# Shaping a minibinder for a HAD hydrolase family protein

The target is a HAD hydrolase family protein from a Chloroflexota bacterium. Its site spans loops and helices that mix aromatic, aliphatic and charged side chains.

Target sequence: MPALGWIRQVRAGGDAHGGNLAFVRPLNIFFDVDGCLVSWNLHLRPYAREVLERLQERGHHVYMWSGYGARREVADKHDLWPLLAGIMGKPIFQYRQRLHLFTDIVPDFIIDDHREIVEALGGAVIKPPQEPLARDREMVRVYRRILEYEREHRRRWA

Starting 84-residue binder: MSEEQRRARELIRQFREMVRAEFARSGLDSESGRPYSDEELERMLEEFEPTPSFLHHLKKYLRIHGVDPSVLSDEELRRYFRER

Co-folded model of the target and the binder:
Amino acid sequence: MPALGWIRQVRAGGDAHGGNLAFVRPLNIFFDVDGCLVSWNLHLRPYAREVLERLQERGHHVYMWSGYGARREVADKHDLWPLLAGIMGKPIFQYRQRLHLFTDIVPDFIIDDHREIVEALGGAVIKPPQEPLARDREMVRVYRRILEYEREHRRRWA
Amino acid sequence: MSEEQRRARELIRQFREMVRAEFARSGLDSESGRPYSDEELERMLEEFEPTPSFLHHLKKYLRIHGVDPSVLSDEELRRYFRER
Repeated sequence: MPALGWIRQVRAGGDAHGGNLAFVRPLNIFFDVDGCLVSWNLHLRPYAREVLERLQERGHHVYMWSGYGARREVADKHDLWPLLAGIMGKPIFQYRQRLHLFTDIVPDFIIDDHREIVEALGGAVIKPPQEPLARDREMVRVYRRILEYEREHRRRWA
Repeated sequence: MSEEQRRARELIRQFREMVRAEFARSGLDSESGRPYSDEELERMLEEFEPTPSFLHHLKKYLRIHGVDPSVLSDEELRRYFRER
């Protein structure tokens, strides 16, 4: 199963020297909803649950955000609440200037299909869902980008 | 005008109201702290230039509500967004 292989490959988080979990600074990670965590038909994207679980296991705080309503129904439909630190609205223009109107949480890493918000706030651009959805691996790719971000952060402290 | 185009225009009006609410929220951050008047908000909407980046959000809003954004051109999307 591809999921088991990639899980072993990416589970080694922790400090810069040993993959121990004790020294990873909690990150605030924001995920866009539509065209990111879910397809246009509200199917959870492949590996989305596993990625959220792994991010929580690594001590991070994961948020959903959307400019088109809070999308609480997505969290209900897919039982995501145990994996989320919160759900909020997001700015749809002047992203950095208006962020404080939506949240006091400072994002460390944004995942969004819209390049401009990622460029403004930092993170990774995710491609919208691809058919056949079963072959879609974008969630794995952005998880790897988060792990790369962790390594850069840990090296800064060492 | 097709039925899907008529539905798209209604959704664009709804999206315009969302942007109006965002401008109203910005007024609470102003130096005075005074809420913007209805006239001020309408002027801000009339002066707002929908960039291609902004149209990404409008197109996504249409798609989420089951309307194919391609039923309107970018020029039509901008025009209908600015109406009223």

All structures and binding effects here are computed predictions, not experimental measurements. Each step mutates the running best binder, initially the starting design.

## Step 1

Binder M18 rests against target Y68, and R25 against target F102. Is M18S+R25M a predicted gain, loss, or wash?

Result: A loss. S18 makes no lasting contact, M25 shifts to target L101, and binder H57 stops packing against target Y68. Serine is probably too short to cover that ring, though either mutation could be responsible.

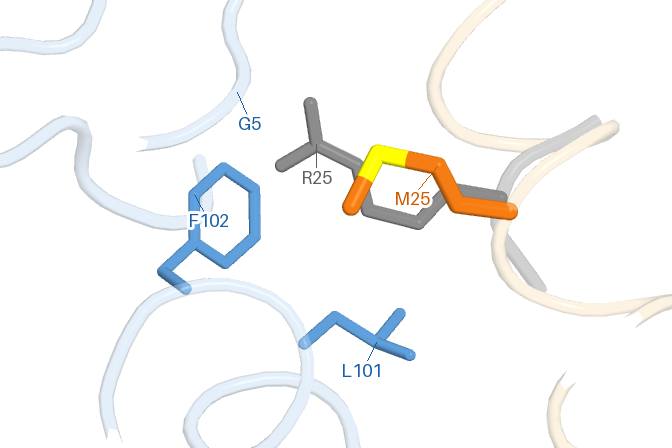
R25M near target L101 and F102, with the old side chain gray, the new one orange and target residues blue. In every panel, a dashed line is a polar contact in that particular model; a bond that most other predictions lack is treated as absent in the text.

## Step 2

Binder D29 hydrogen-bonds to target H100, K60 forms salt bridges with target D32 and D113, and I64 touches target D34 and Y68. Does D29N+K60D+I64V make predicted binding less effective?

Result: Yes, less effective. N29 loses the hydrogen bond and D60 both bridges, while V64 keeps its neighbors and adds target W40. Repulsion between D60 and target D113 plausibly contributes.

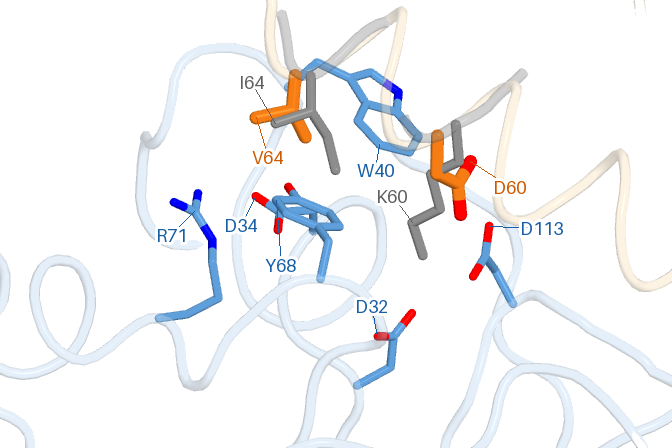
K60D+I64V near target D32, D34, W40, Y68 and D113.

## Step 3

Binder E22 and S26 make polar contacts with target R98, while S53 hydrogen-bonds to target H114 and E116. How is E22A+S26P+S53M expected to bind relative to the running best?

Result: Likely much worse, with no reliable bound arrangement. Methionine cannot replace serine's hydroxyl, and proline may distort the first helix, but their effects cannot be separated.

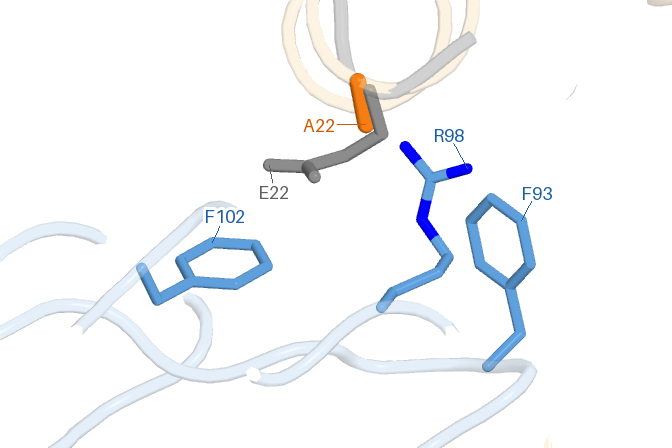
E22A near target F93, R98 and F102.

## Step 4

Binder F15 touches target Y68 and I92, M18 shares that tyrosine, and F23 meets target F93. Is F15Y+M18A+F23L a modelled gain, loss, or wash?

Result: A large loss. Y15 keeps only target Y68, A18 loses contact, and L23 still meets target F93. Smaller side chains at 18 and 23 may loosen the hydrophobic patch.

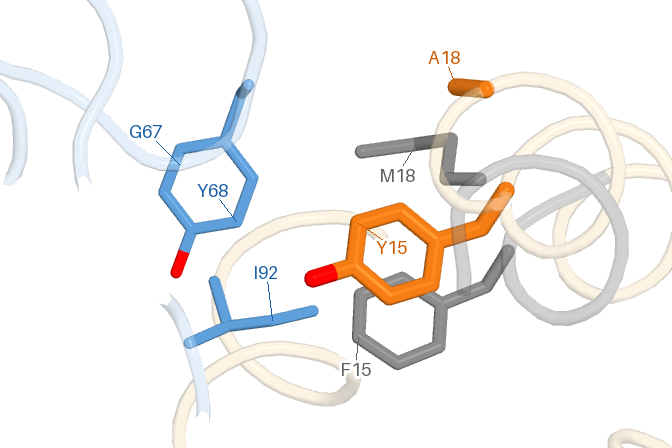
F15Y+M18A near target G67, Y68 and I92.

## Step 5

Binder H57, in the third helix, hydrogen-bonds to target Y68, Y95 and the I92 backbone; binder E10 and L41 have no stable target partners. Does E10D+L41V+H57Y weaken predicted binding?

Result: No, it strengthens it, and this becomes the running best. Y57 lies against target I92, Y95 and H114, hydrogen-bonding to Y95 and, through backbone, Y68. The larger ring may fit well, although the noncontacting D10 and V41 could also matter.

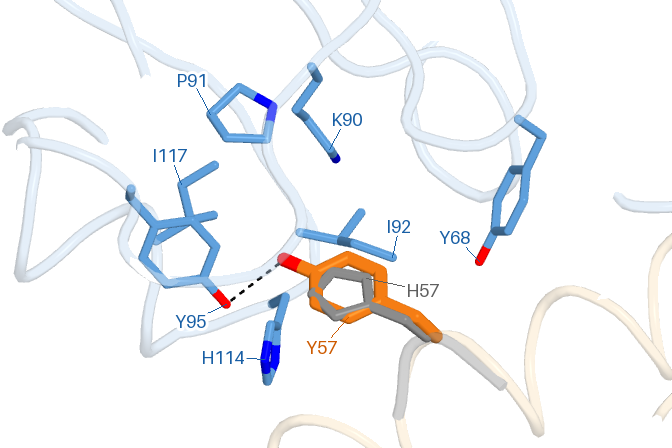
H57Y near target Y68, I92, Y95 and H114.

## Step 6

Binder E22 pairs with target R98, L28 touches target L101, and Y61 leans on target Y68. What binding outcome is expected from E22P+L28G+Y61D?

Result: Likely severe impairment, and the binder cannot be placed with confidence. Proline and glycine may destabilize the first helix, while aspartate removes an aromatic surface.

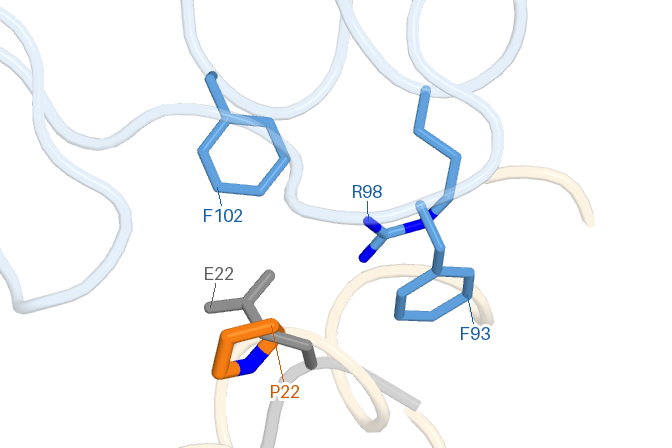
E22P near target F93, R98 and F102.

## Step 7

Binder V19 grazes target I92, Y57 hydrogen-bonds to target Y95, and R63 lies against target W40. Is V19D+Y57F+R63K a computed gain, loss, or wash?

Result: A large loss, leaving the new contacts uncertain. A charge beside hydrophobic target I92 could be costly, as could removing the hydroxyl at binder position 57.

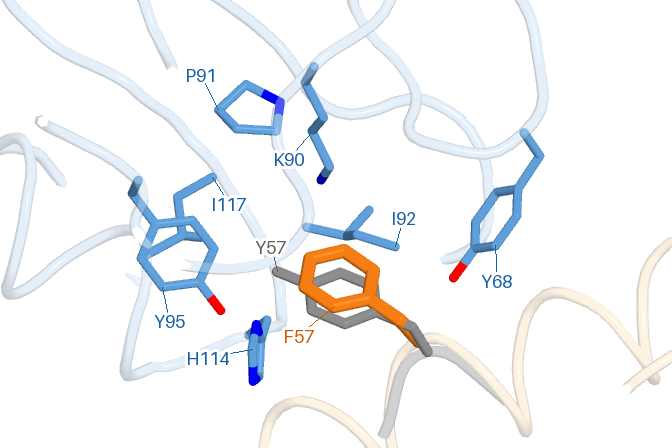
Y57F near target Y68, I92, Y95 and H114.

## Step 8

Binder L28 contacts target L101, and Y57 nestles among target I92, Y95 and H114. Does L28F+Y57T make modelled binding less effective?

Result: Yes, far less effective. F28 disengages, and T57 touches target Y68 and I92 but misses Y95 and H114. Threonine is polar but probably lacks the reach of a ring.

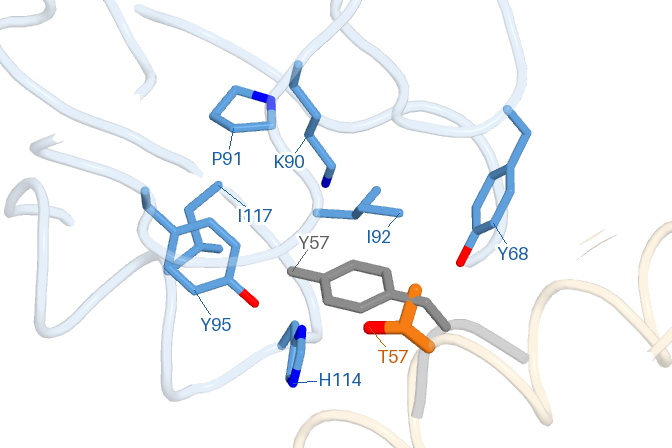
Y57T near target Y68, I92, Y95 and H114.

## Step 9

Binder M18 sits against target Y68, and R63 against target W40. How is M18L+R63W expected to compare with the running best?

Result: Likely much worse. W63 still meets target W40, but L18 loses its partner. Branched leucine may not reach where flexible methionine does, though tryptophan's bulk could also hurt.

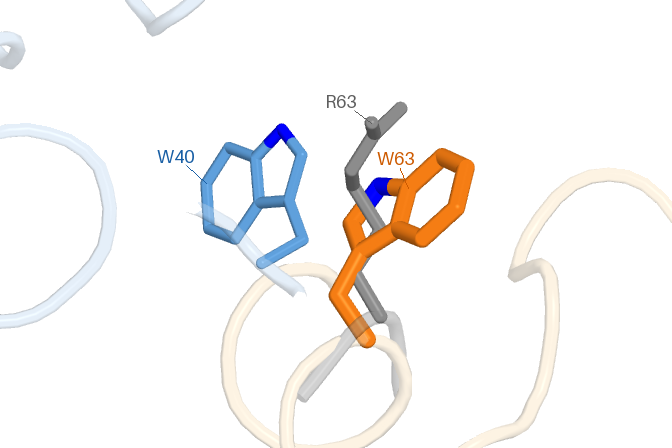
R63W near target W40.

## Step 10

Binder M18 touches target Y68, while R25 hydrogen-bonds to the backbone of target L101. Is M18V+R25D a predicted gain, loss, or wash?

Result: A loss. V18 only brushes target G67, D25 only brushes target L101, and binder S26 loses its bond to target R98. Both replacements seem too short to preserve the original contacts.

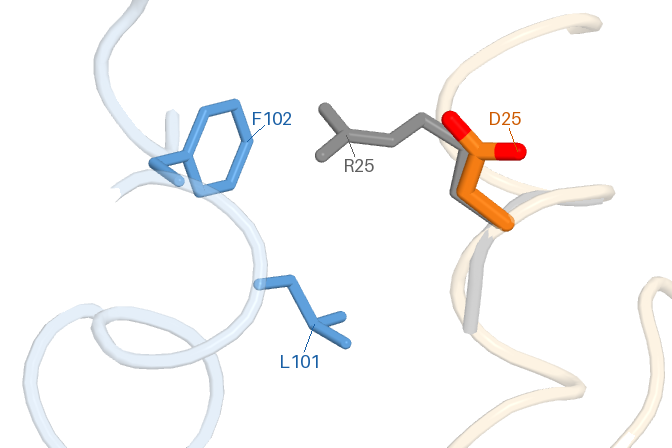
R25D near target L101 and F102.

## Step 11

Binder F23, R25 and H56 contact target F93, L101 and H114, respectively. Does F23Y+R25T+H56T reduce predicted binding?

Result: Yes, sharply, and no dependable complex emerges. The threonines may fall short of their partners, and Y23 may push a hydroxyl into a nonpolar patch.

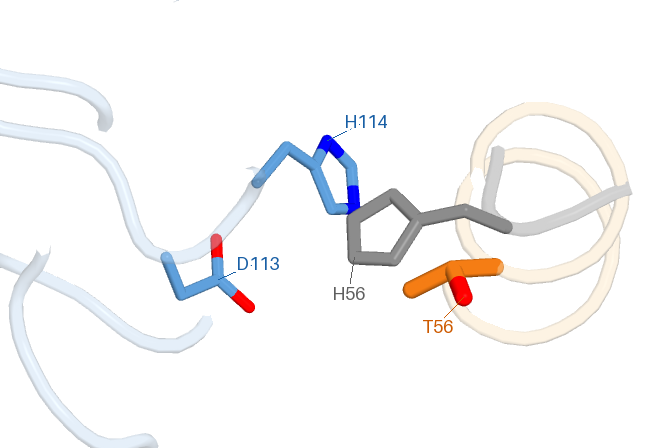
H56T near target D113 and H114.

## Step 12

Binder H56 touches target H114, Y57 bonds to target Y95, and K60 bridges target D32 and D113. What is the expected effect of H56F+Y57F+K60Y?

Result: Binding is likely greatly impaired, with the binder's placement unresolved. Stripping a positive charge and hydrogen-bonding groups from the third helix probably mismatches this polar region.

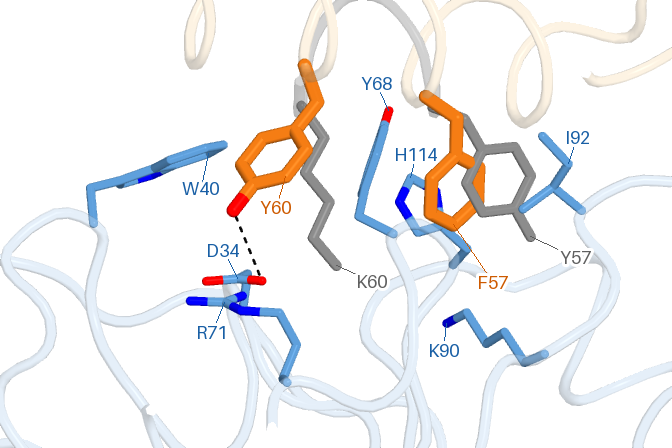
Y57F+K60Y near target D34, W40, Y68, I92 and H114.

## Step 13

Binder D29 hydrogen-bonds to target H100, Y57 to target Y68 and Y95, and binder E49 has no lasting contact. Is D29E+E49D+Y57H a modelled gain, loss, or wash?

Result: A gain, giving a new running best. E29 lies against target H100 and L101, D49 stays unengaged, and H57 regains its bond to the target I92 backbone. Since steps in both directions improve the design, histidine and tyrosine each appear workable at 57, and the accompanying mutations may matter.

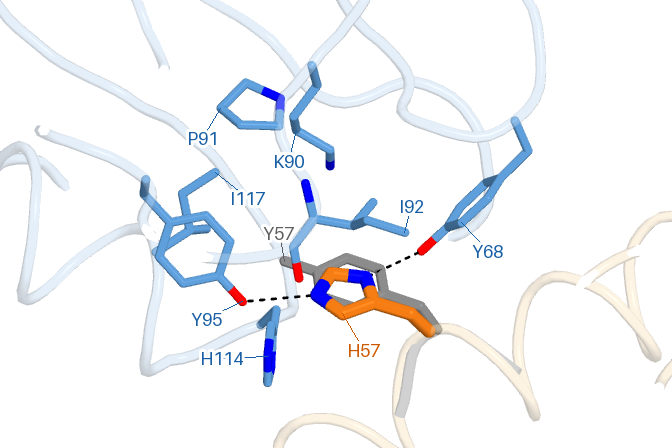
Y57H near target Y68, I92, Y95 and H114.

## Step 14

Binder F15 contacts target Y68 and I92, while F54 skims target I92 and F93. Does F15Y+F54M make predicted binding less effective?

Result: No, more effective, and both mutations are kept. Y15 touches only target Y68, and M54 has no steady partner. Binder V19 and F23 now settle against target I92, and S26 against target L101, while E22 loses its salt bridge to target R98. The benefit may come from this repacking.

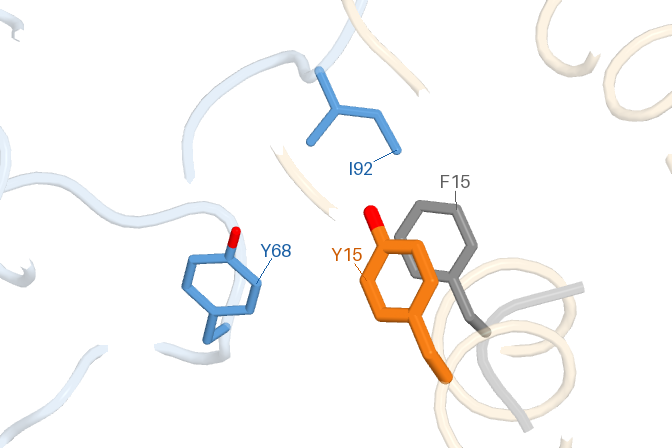
F15Y near target Y68 and I92.

## Step 15

Binder E47 bonds to target Q94 and R98, F48 covers target I92 and F93, and I64 meets target D34 and Y68. How is E47Q+F48M+I64V expected to fare?

Result: Likely far worse. Q47 loses both the hydrogen bond and the salt bridge, M48 keeps its partners, and V64 trades target Y68 for W40. Removing the negative charge opposite target R98 is a plausible cause.

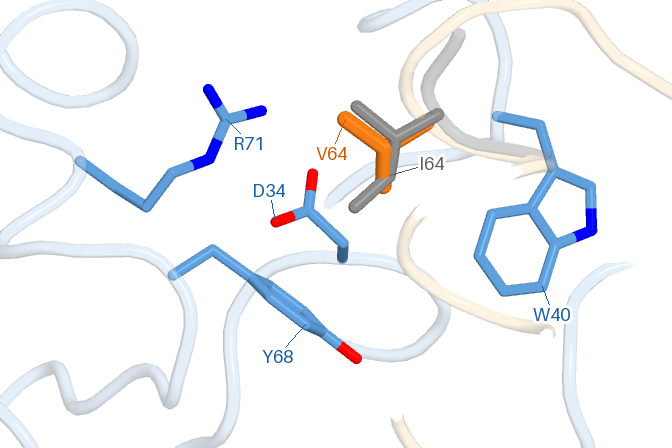
I64V near target D34, W40 and Y68.

## Step 16

Binder S30 grazes target L101, M44 rests against target R98, and R63 against target W40. Is S30Y+M44H+R63W a computed gain, loss, or wash?

Result: A large loss. Binder Y30 and E31 replace S26 and E29 against target L101, H44 scarcely reaches target F93 and R98, and W63 retains target W40. Both designs containing R63W fare poorly, hinting that arginine suits that ring better, although the mutation is never tested alone.

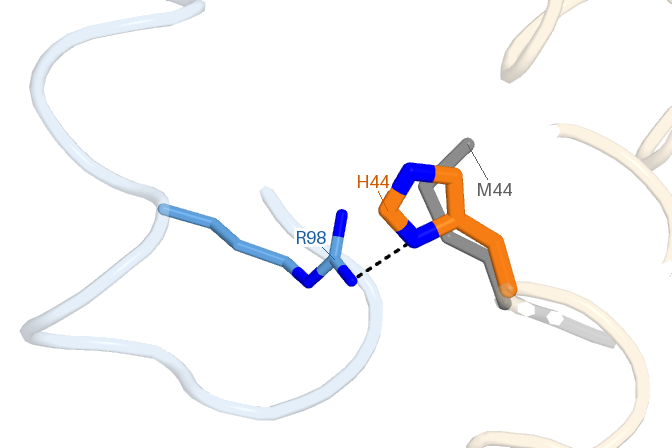
M44H near target R98.

## The overall best design

The design from step 14 is predicted to be far better than the start. It carries E10D+F15Y+D29E+L41V+E49D+F54M, with histidine restored at 57.

Final sequence: MSEEQRRARDLIRQYREMVRAEFARSGLESESGRPYSDEEVERMLEEFDPTPSMLHHLKKYLRIHGVDPSVLSDEELRRYFRER

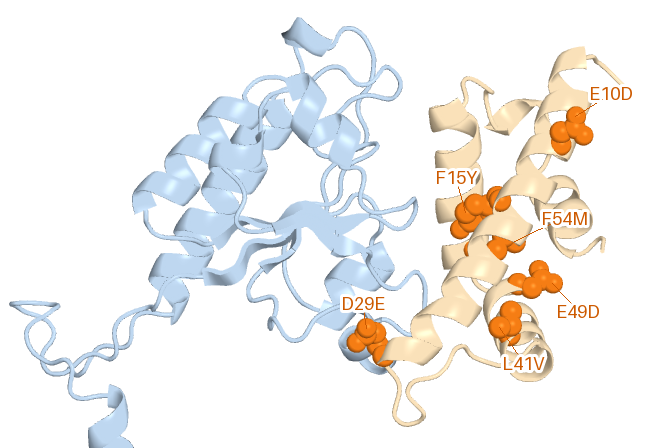
The final complex, with the target pale blue, the binder pale orange and side chains that differ from the start as orange spheres.

## What this target wants

Because every step combines mutations, individual preferences are inferences. On the binder's third helix, the predictions favor positive K60 facing target D32 and D113, a small hydroxyl at 53 for target Y95, H114 and E116, and a hydrogen-bonding ring at 57 reaching target Y95. Binder H56 beside target H114 and R63 against target W40 complete this face.

They also favor hydrophobic cover: binder Y15, M18, Y61 and I64 around target Y68, and binder V19, F23 and F48 over the target's I92 and F93 patch. Binder M44 and acidic E47 engage target R98, while E29 meets target L101.

The predictions argue against shortening or branching binder M18, removing the charges at 47 and 60, and placing an acid at 19, tryptophan at 63 or proline within the first helix.